Interviewer: Let's start with the surface the binder covers. The target is Cas2, a CRISPR-associated endoribonuclease from bacteria, and the binder is an 89-residue minibinder. Here are the two starting sequences.

Target: MSGFYLICFDVHHPKRLRKIANEMENFGNRVQRSVFECHLETAQLADLQQRLETLMEPVADQVRYYPLCGKDKQRIIVDGLGQVSADPDFHLV

Starting binder: DLRDILFDVIKKYLPGLSDDTVRSIIDAINVPNPPNAVLLKAVPDQEGDIIYIHVVYRDLDTGEDYILLLDVDEKKGEAVGYRLYQIAQ

Folding the sequences together gives this model.
């Protein structure tokens, strides 16, 4: 089972964010400083969550997962003023 | 409507911008404007002069949820990027 996700980080420590971002490049595309678009199978999502637990400080850091409507569904994708692509979903952490 | 939501959110996180500047930013954001929308969550982030605002809202007429990623240059008072996603139900 595969899903499309927007994954948003709230990590204020520069070194931790850099390490998280480097790891996230293995899973998806960076669309903002702290935001990634990822196409993940259920096992890959669990894998990513486990890896993030080793990189994040739970008291200081947060991550939000937004499951997005994929290419196979009707959705609104609007991109302006900059180069940005792909679909949204929502997940509270 | 979504424009009213965006005005309130931008004024909240960028209170130094004049009302005219905020309206100009919103005018540059070319997305559908549902008349019956409700804000679900707004989350700010910042890097230097760029404020990133994640605006999660619901279109009450369709029941559809959206996240708008909004990039604003605080110094220039300009939208420098935006992206709209539909959240899966």
């Amino acid at each position: 089972m595969s899903g499309f996700y927007l994954i948003c980080f709230d990590v204020h420590h520069p070194k931790r964010l850099r390490k998280i971002a480097n790891e996230m490049e293995n899973f998806g595309n960076r669309v903002q400083r702290s935001v990634f678009e990822c196409h993940l199978e259920t096992a890959q999502l669990a894998d990513l969550q486990q890896r993030l637990e080793t990189l994040m400080e739970p008291v200081a850091d947060q991550v939000r997962y937004y499951p997005l409507c994929g290419k196979d569904k009707q959705r609104i994708i609007v991109d302006g003023l900059g180069q940005v692509s792909a679909d949204p979903d929502f997940h509270l952490v | 409507d979504l424009r009213d939501i965006l005005f309130d959110v931008i004024k909240k996180y960028l209170p130094g911008l004049s009302d005219d500047t905020v309206r100009s930013i919103i005018d540059a954001i070319n997305v559908p404007n549902p008349p019956n929308a409700v804000l679900l969550k707004a989350v700010p982030d910042q890097e230097g002069d760029i404020i990133y605002i994640h605006v999660v809202y619901r279109d009450l007429d369709t029941g559809e949820d959206y996240i708008l990623l909004l990039d604003v240059d605080e110094k220039k008072g300009e939208a420098v990027g935006y992206r709209l996603y539909q959240i899966a139900q």

What does that surface look like?

Designer: It is mostly the exposed face of target strands, with some loop. Oily residues such as Leu6, Val31, Tyr66 and Ile76 form its middle, and charged or polar ones sit among them: Gln32, Arg33, Glu37 and Arg64. The starting binder lays its four strands over this area. Every structure and effect we discuss is a model's prediction, plausible but not verified by experiment.

Interviewer: Take G81W, on the binder's fourth strand. Is this variant a downgrade from the starting design?

Designer: No, it is a predicted upgrade, and a plain one, so it becomes the best design so far. Gly81 has no side chain and only grazes the target's Gly80 and Leu81. Trp81 reaches Val31 and Gln32 instead, though lightly, while the binder's Arg83 loses its contact with Val31. A large aromatic side chain probably offers this partly oily patch more than glycine can.

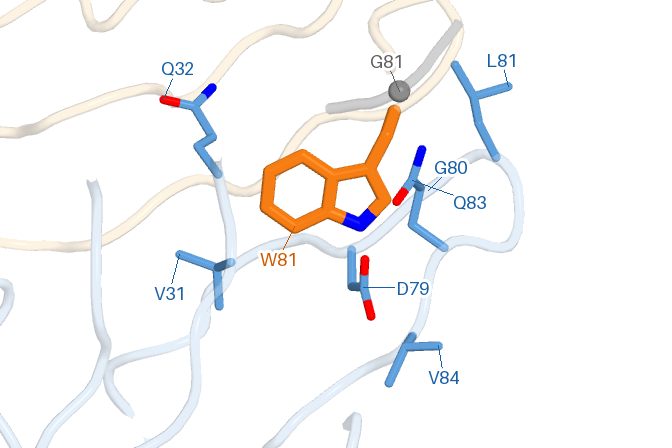
Close-up of G81W, with the old side chain in gray, the new one in orange and target residues, including Val31, Gln32 and Leu81, in blue. In every panel, a dashed line is a polar contact in that particular model; a bond that most other predictions lack is treated as absent in the text.

Interviewer: Next is L69F, on the third strand. Does it weaken or strengthen the association with the target?

Designer: It is predicted to weaken it, so the G81W design stays the best so far. Leu69 nestles against the target's Leu6, Gln32 and Val35. Phe69 keeps all three and adds Val31, but the binder shifts and its Tyr85 no longer rests against Glu37. The bulkier ring may cost more in fit than it gains in contact.

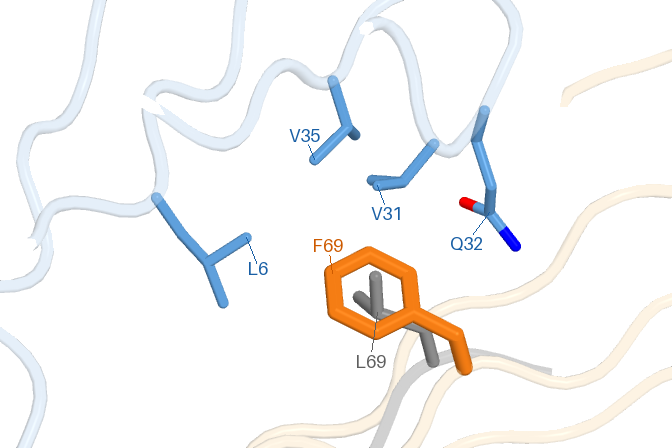
Close-up of L69F beside the target's Leu6, Val31, Gln32 and Val35.

Interviewer: And Q46M, on the first strand? Does it gain or lose affinity relative to the best design so far?

Designer: Neither, by prediction; the two rank about level, and the best design is unchanged. Gln46 makes only slight contact with the target's Arg33, and so does Met46, even though the modelled binder shifts. A side chain this marginal to the interface probably has little influence.

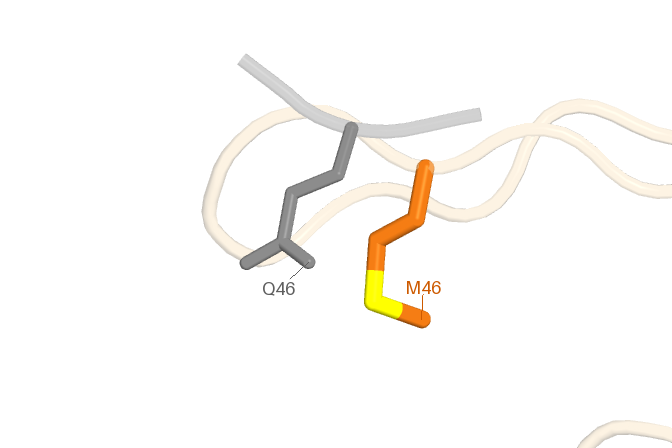
Close-up of Q46M, where no target residue is close enough to be drawn.

Interviewer: Now two mutations together: Y85R on the fourth strand and I87Y in the loop after it. Could the pair boost binding?

Designer: No, it is expected to reduce binding by a large margin, and the best design so far stands. Tyr85 lies against the target's Phe4, Leu6 and Leu68 and hydrogen-bonds to Glu37, while Ile87 covers Tyr66. The model can't place the variant reliably, so there are no new contacts to describe. Putting a charged arginine among oily residues is a likely problem, but this pair alone can't divide the blame.

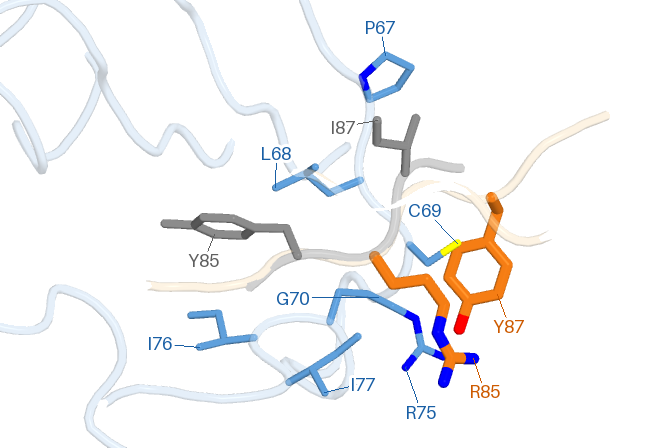
Close-up of Y85R and I87Y, laid onto the earlier design's pose, near the target's Pro67, Leu68, Cys69 and Ile76.

Interviewer: Another pair: H54D on the second strand and L69N on the third. Is that variant a downgrade?

Designer: Yes, a large one in the predictions, so nothing is carried forward. His54 rests on the target's Cys8, and Leu69 fills the space by Leu6, Gln32 and Val35. Again the modelled placement is too uncertain to interpret. Both replacements bring polarity to a largely oily area, which plausibly hurts, but their effects can't be separated.

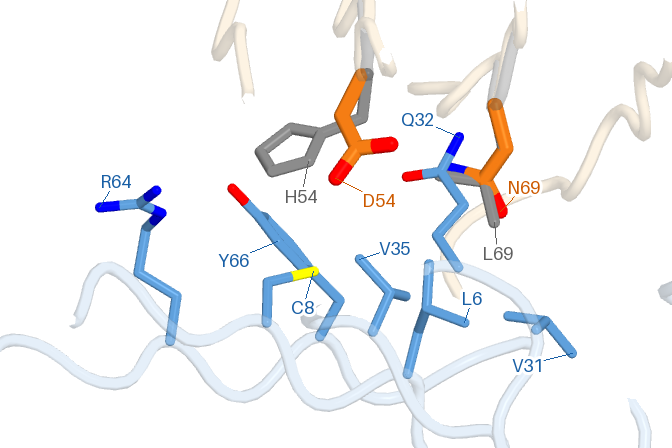
Close-up of H54D and L69N, laid onto the earlier design's pose, near the target's Leu6, Cys8, Gln32 and Val35.

Interviewer: What about N30F, in a loop? Does it weaken or strengthen the association?

Designer: Neither, as far as the model can tell, and the best design so far remains. Asn30 just brushes Val93, the last residue of the target chain. Phe30 has no lasting contact at all. An aromatic ring probably adds little where it has no steady partner.

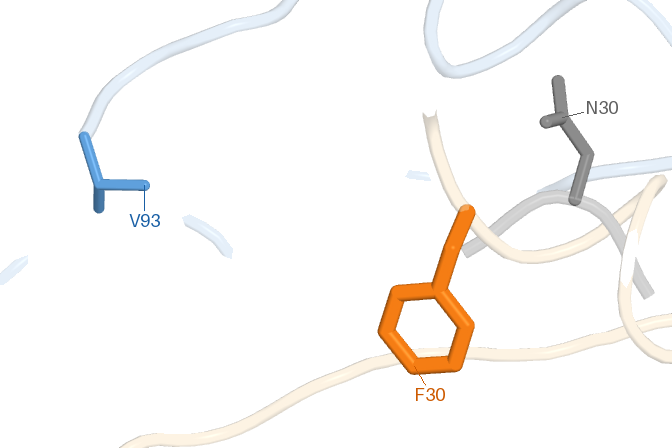
Close-up of N30F near the target's Val93.

Interviewer: Consider K41D on the first strand with V80F on the fourth. Does this variant gain or lose affinity?

Designer: It is predicted to gain affinity, plainly, and both mutations carry forward into a new best design. Lys41 sits against the target's Arg64, positive beside positive; Asp41 forms a salt bridge with it. Val80 has no steady contact, whereas Phe80 lightly meets Asp79, Gly80 and Leu81. The binder shifts, and its Tyr82 now rests on Asp79. Reversing the charge at 41 is an attractive explanation, but the two mutations are never tested apart.

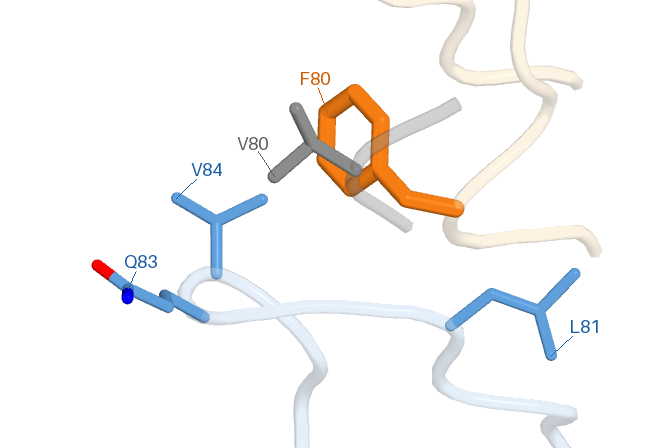
Close-up of V80F near the target's Leu81, Gln83 and Val84.

Interviewer: Then I67L on the third strand with L84V on the fourth, both small changes. Could they boost binding?

Designer: No, they are predicted to reduce it, and the best design so far stays put. Leu67 keeps Ile67's contacts with the target's Leu6 and Tyr66. Val84 still only grazes Ile76, now with Ile77 as well. Elsewhere, the binder's Glu47 gains a salt bridge with Arg33, but His54 leaves Val35 and the backbone of Leu70 loses its hydrogen bond to Gln32. Those losses may matter, though the contacts don't clearly explain the result.

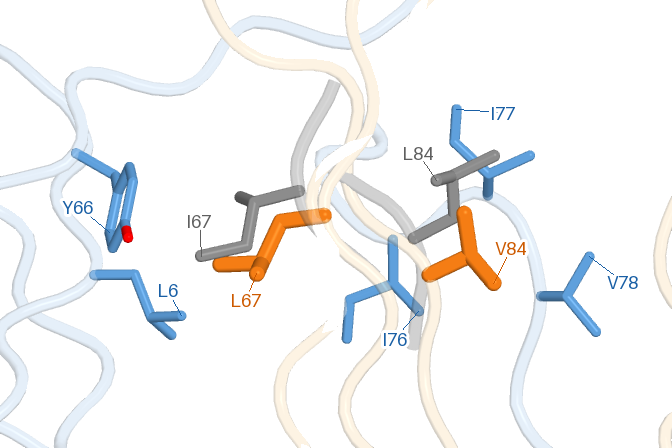
Close-up of I67L and L84V near the target's Leu6, Tyr66, Ile76 and Ile77.

Interviewer: Y85V changes position 85 alone. Is it a downgrade from the best design so far?

Designer: Yes, a large predicted downgrade, so Tyr85 stays. Val85 keeps only Leu68, giving up Phe4, Leu6 and both the contact and the hydrogen bond with the target's Glu37. The binder also shifts, costing His54 its hydrogen bond to Gln32 and Trp81 its hold on Val31. Valine is probably too small, and it lacks the hydroxyl group. As a single mutation, this shows that losing Tyr85 is enough for a large predicted drop.

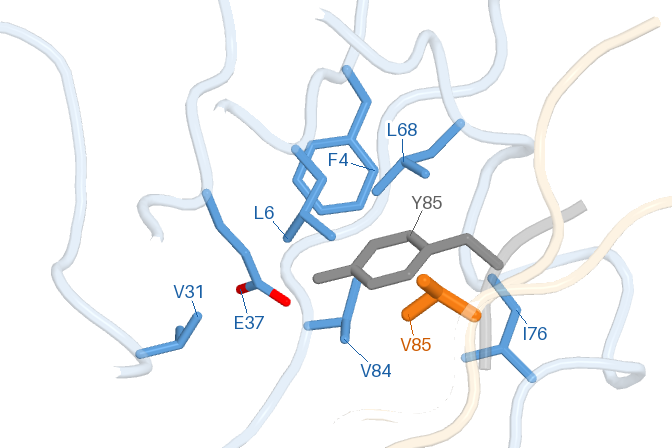
Close-up of Y85V near the target's Phe4, Leu6, Glu37 and Leu68.

Interviewer: Next, D41A on the first strand together with I87T in the loop. Does that weaken or strengthen the association?

Designer: It is predicted to weaken it, and the best design so far is kept. Ala41 loses the salt bridge with the target's Arg64. Thr87 trades Ile87's contact with Tyr66 for light touches on Pro67, Leu68 and Cys69. The binder shifts too: Leu84 gains a backbone hydrogen bond with Ile77, while His54 loses Gln32 and Val35. Losing a charge pair and an oily contact both fit the outcome, but neither can be singled out.

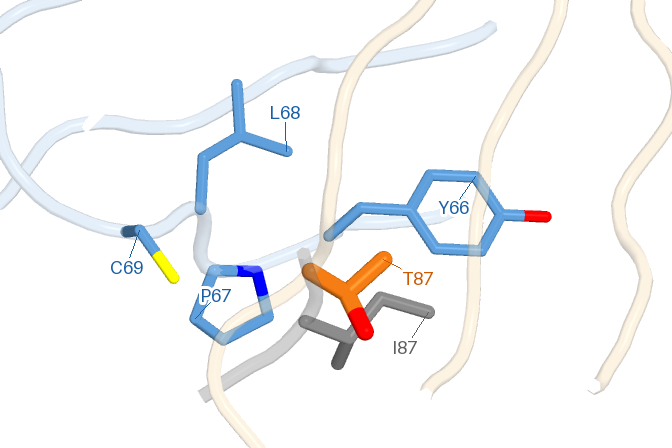
Close-up of I87T near the target's Tyr66, Pro67, Leu68 and Cys69.

Interviewer: How about L70M, on the third strand? Gain or loss of affinity?

Designer: Neither is expected, so the best design so far doesn't change. The link here is a hydrogen bond from the binder's backbone at position 70 to the target's Gln32, and it is there with leucine and with methionine. Since the side chain doesn't make that bond, exchanging one oily side chain for another probably matters little.

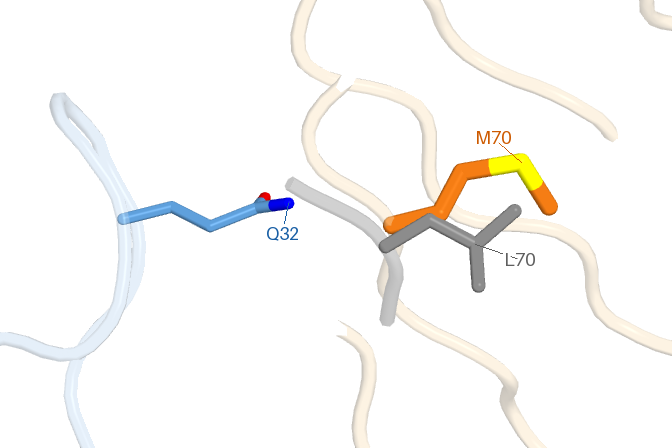
Close-up of L70M near the target's Gln32.

Interviewer: D45E, on the first strand, keeps the charge but lengthens the side chain. Could it boost binding?

Designer: Probably not; predicted binding stays level and the best design so far holds. Asp45 has a salt bridge with the target's Arg33 and a hydrogen bond to Ser34. Glu45 keeps both and also lies along Arg33, while the binder's Glu47 gains a salt bridge to the same arginine. The negative charge seems to be what counts, as the extra contacts bring no predicted benefit.

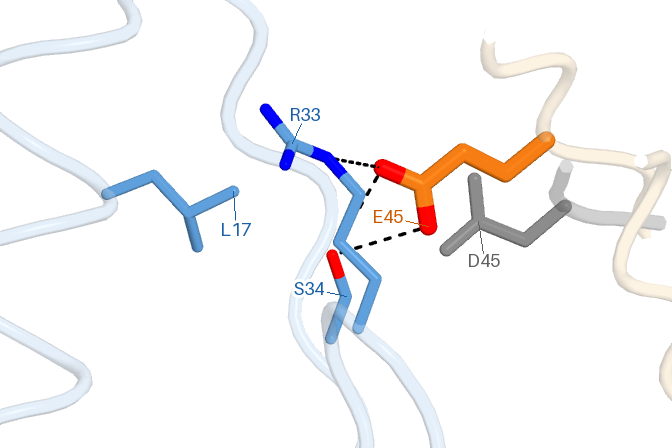
Close-up of D45E near the target's Leu17, Arg33 and Ser34.

Interviewer: Now E47R on the first strand plus R83Y on the fourth. Is the variant a downgrade?

Designer: Yes, a large one by prediction, and neither mutation is kept. Glu47 rests on the target's Arg33; Arg47 still does, but with like charges together, although its side chain finds a hydrogen bond to the backbone of Val11. Arg83 has a salt bridge with Glu37 and contacts Val78, whereas Tyr83 lies against Val31 and Arg75. The binder shifts and Trp81 loses Val31. Both changes disturb favorable charge pairing, a likely reason, but their shares are unknown.

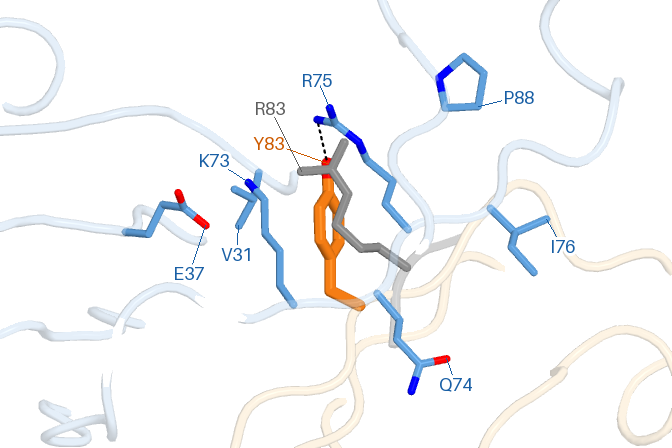
Close-up of R83Y near the target's Val31, Glu37, Arg75 and Ile76.

Interviewer: E64N is on the third strand. Does it weaken or strengthen the association?

Designer: It is predicted to do neither, leaving the best design so far in place. Glu64 has no steady contact with the target, and nor does Asn64. With no partner to lose, removing the charge probably has little effect.

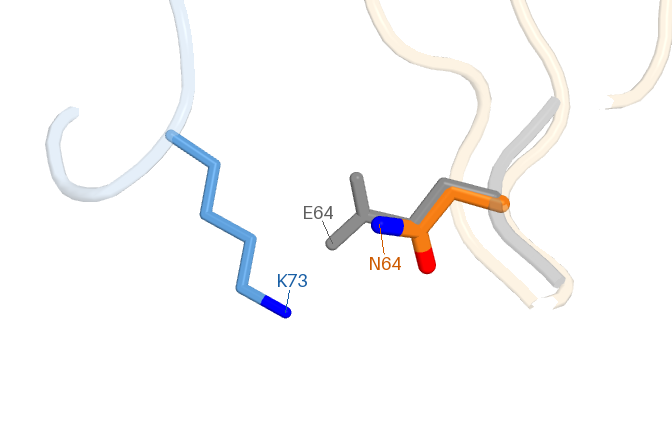
Close-up of E64N near the target's Lys73.

Interviewer: Then D41E on the first strand with D71Y on the third. Does this variant gain or lose affinity?

Designer: It is predicted to lose affinity, so the best design so far stays. Glu41 keeps the salt bridge with the target's Arg64, lies against it and adds a hydrogen bond to Tyr66. Asp71 hydrogen-bonds to Gln32, but Tyr71 only skims it. The binder shifts, and Trp81 again parts from Val31. The lost hydrogen bond at 71 fits the decline better than anything seen at 41, though the pair leaves that unproven.

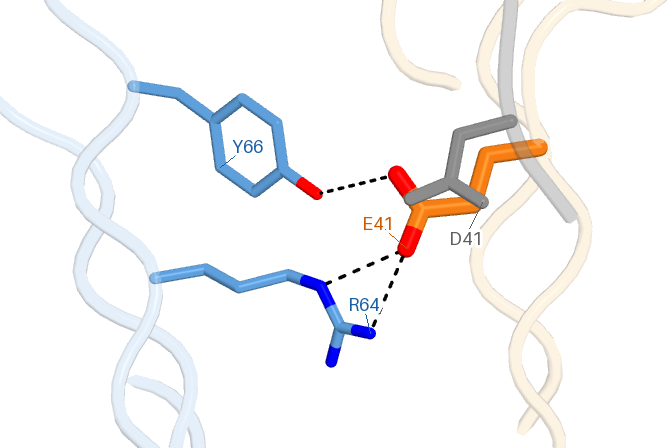
Close-up of D41E near the target's Arg64 and Tyr66.

Interviewer: H54N changes position 54 alone, on the second strand. Could it boost binding?

Designer: Yes, it is predicted to boost binding plainly, and it becomes the best design so far. His54 touches the target's Cys8 and Val35 and hydrogen-bonds to Gln32. Asn54 keeps only the hydrogen bond, and the backbone of Leu70 loses its own bond to Gln32. The contact changes don't explain the gain; perhaps a smaller polar side chain suits Gln32 better.

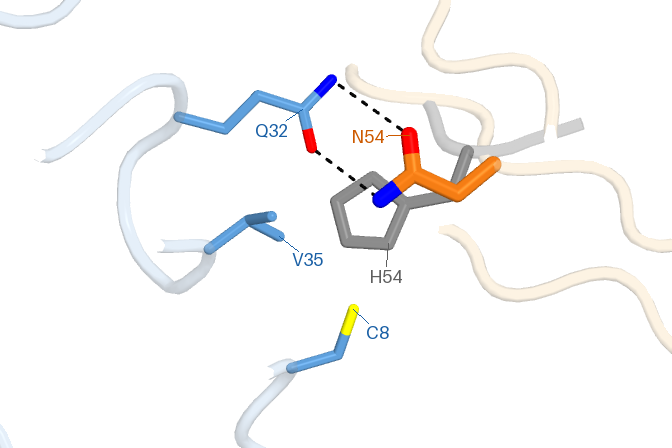
Close-up of H54N near the target's Cys8, Gln32 and Val35.

Interviewer: Which design comes out on top overall?

Designer: The one carrying G81W, K41D, V80F and H54N, predicted to be far better than the starting binder.

Final design: DLRDILFDVIKKYLPGLSDDTVRSIIDAINVPNPPNAVLLDAVPDQEGDIIYINVVYRDLDTGEDYILLLDVDEKKGEAFWYRLYQIAQ

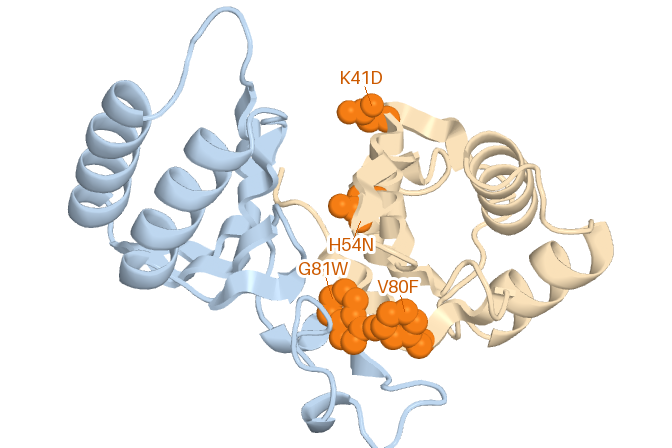
The whole final complex, with the target in pale blue, the binder in pale orange and the side chains that differ from the start as orange spheres.

Interviewer: So what does this target want from a binder?

Designer: The predictions favor a tyrosine at binder position 85 above all, where it covers the target's Phe4, Leu6 and Leu68 and hydrogen-bonds to Glu37. Valine there is costly by itself. Position 69 favors leucine: phenylalanine is worse, and asparagine appears only in a failing pair. Position 81 favors tryptophan over glycine, and 54 favors asparagine over histidine.

Charge should complement the target. Acidic side chains suit 45, facing Arg33, where aspartate and glutamate rank alike, and probably 41, facing Arg64. Glu47 near Arg33, Arg83 opposite Glu37, Asp71 at Gln32 and Ile87 on Tyr66 also look worth keeping, but the evidence for each comes from paired mutations. So does the case for Phe80.

What to avoid, then, is shrinking Tyr85, enlarging Leu69 and, more tentatively, setting like charges face to face or putting polar groups in the oily center. Positions 30, 46, 64 and 70 tolerate the changes tried, so they offer little predicted leverage.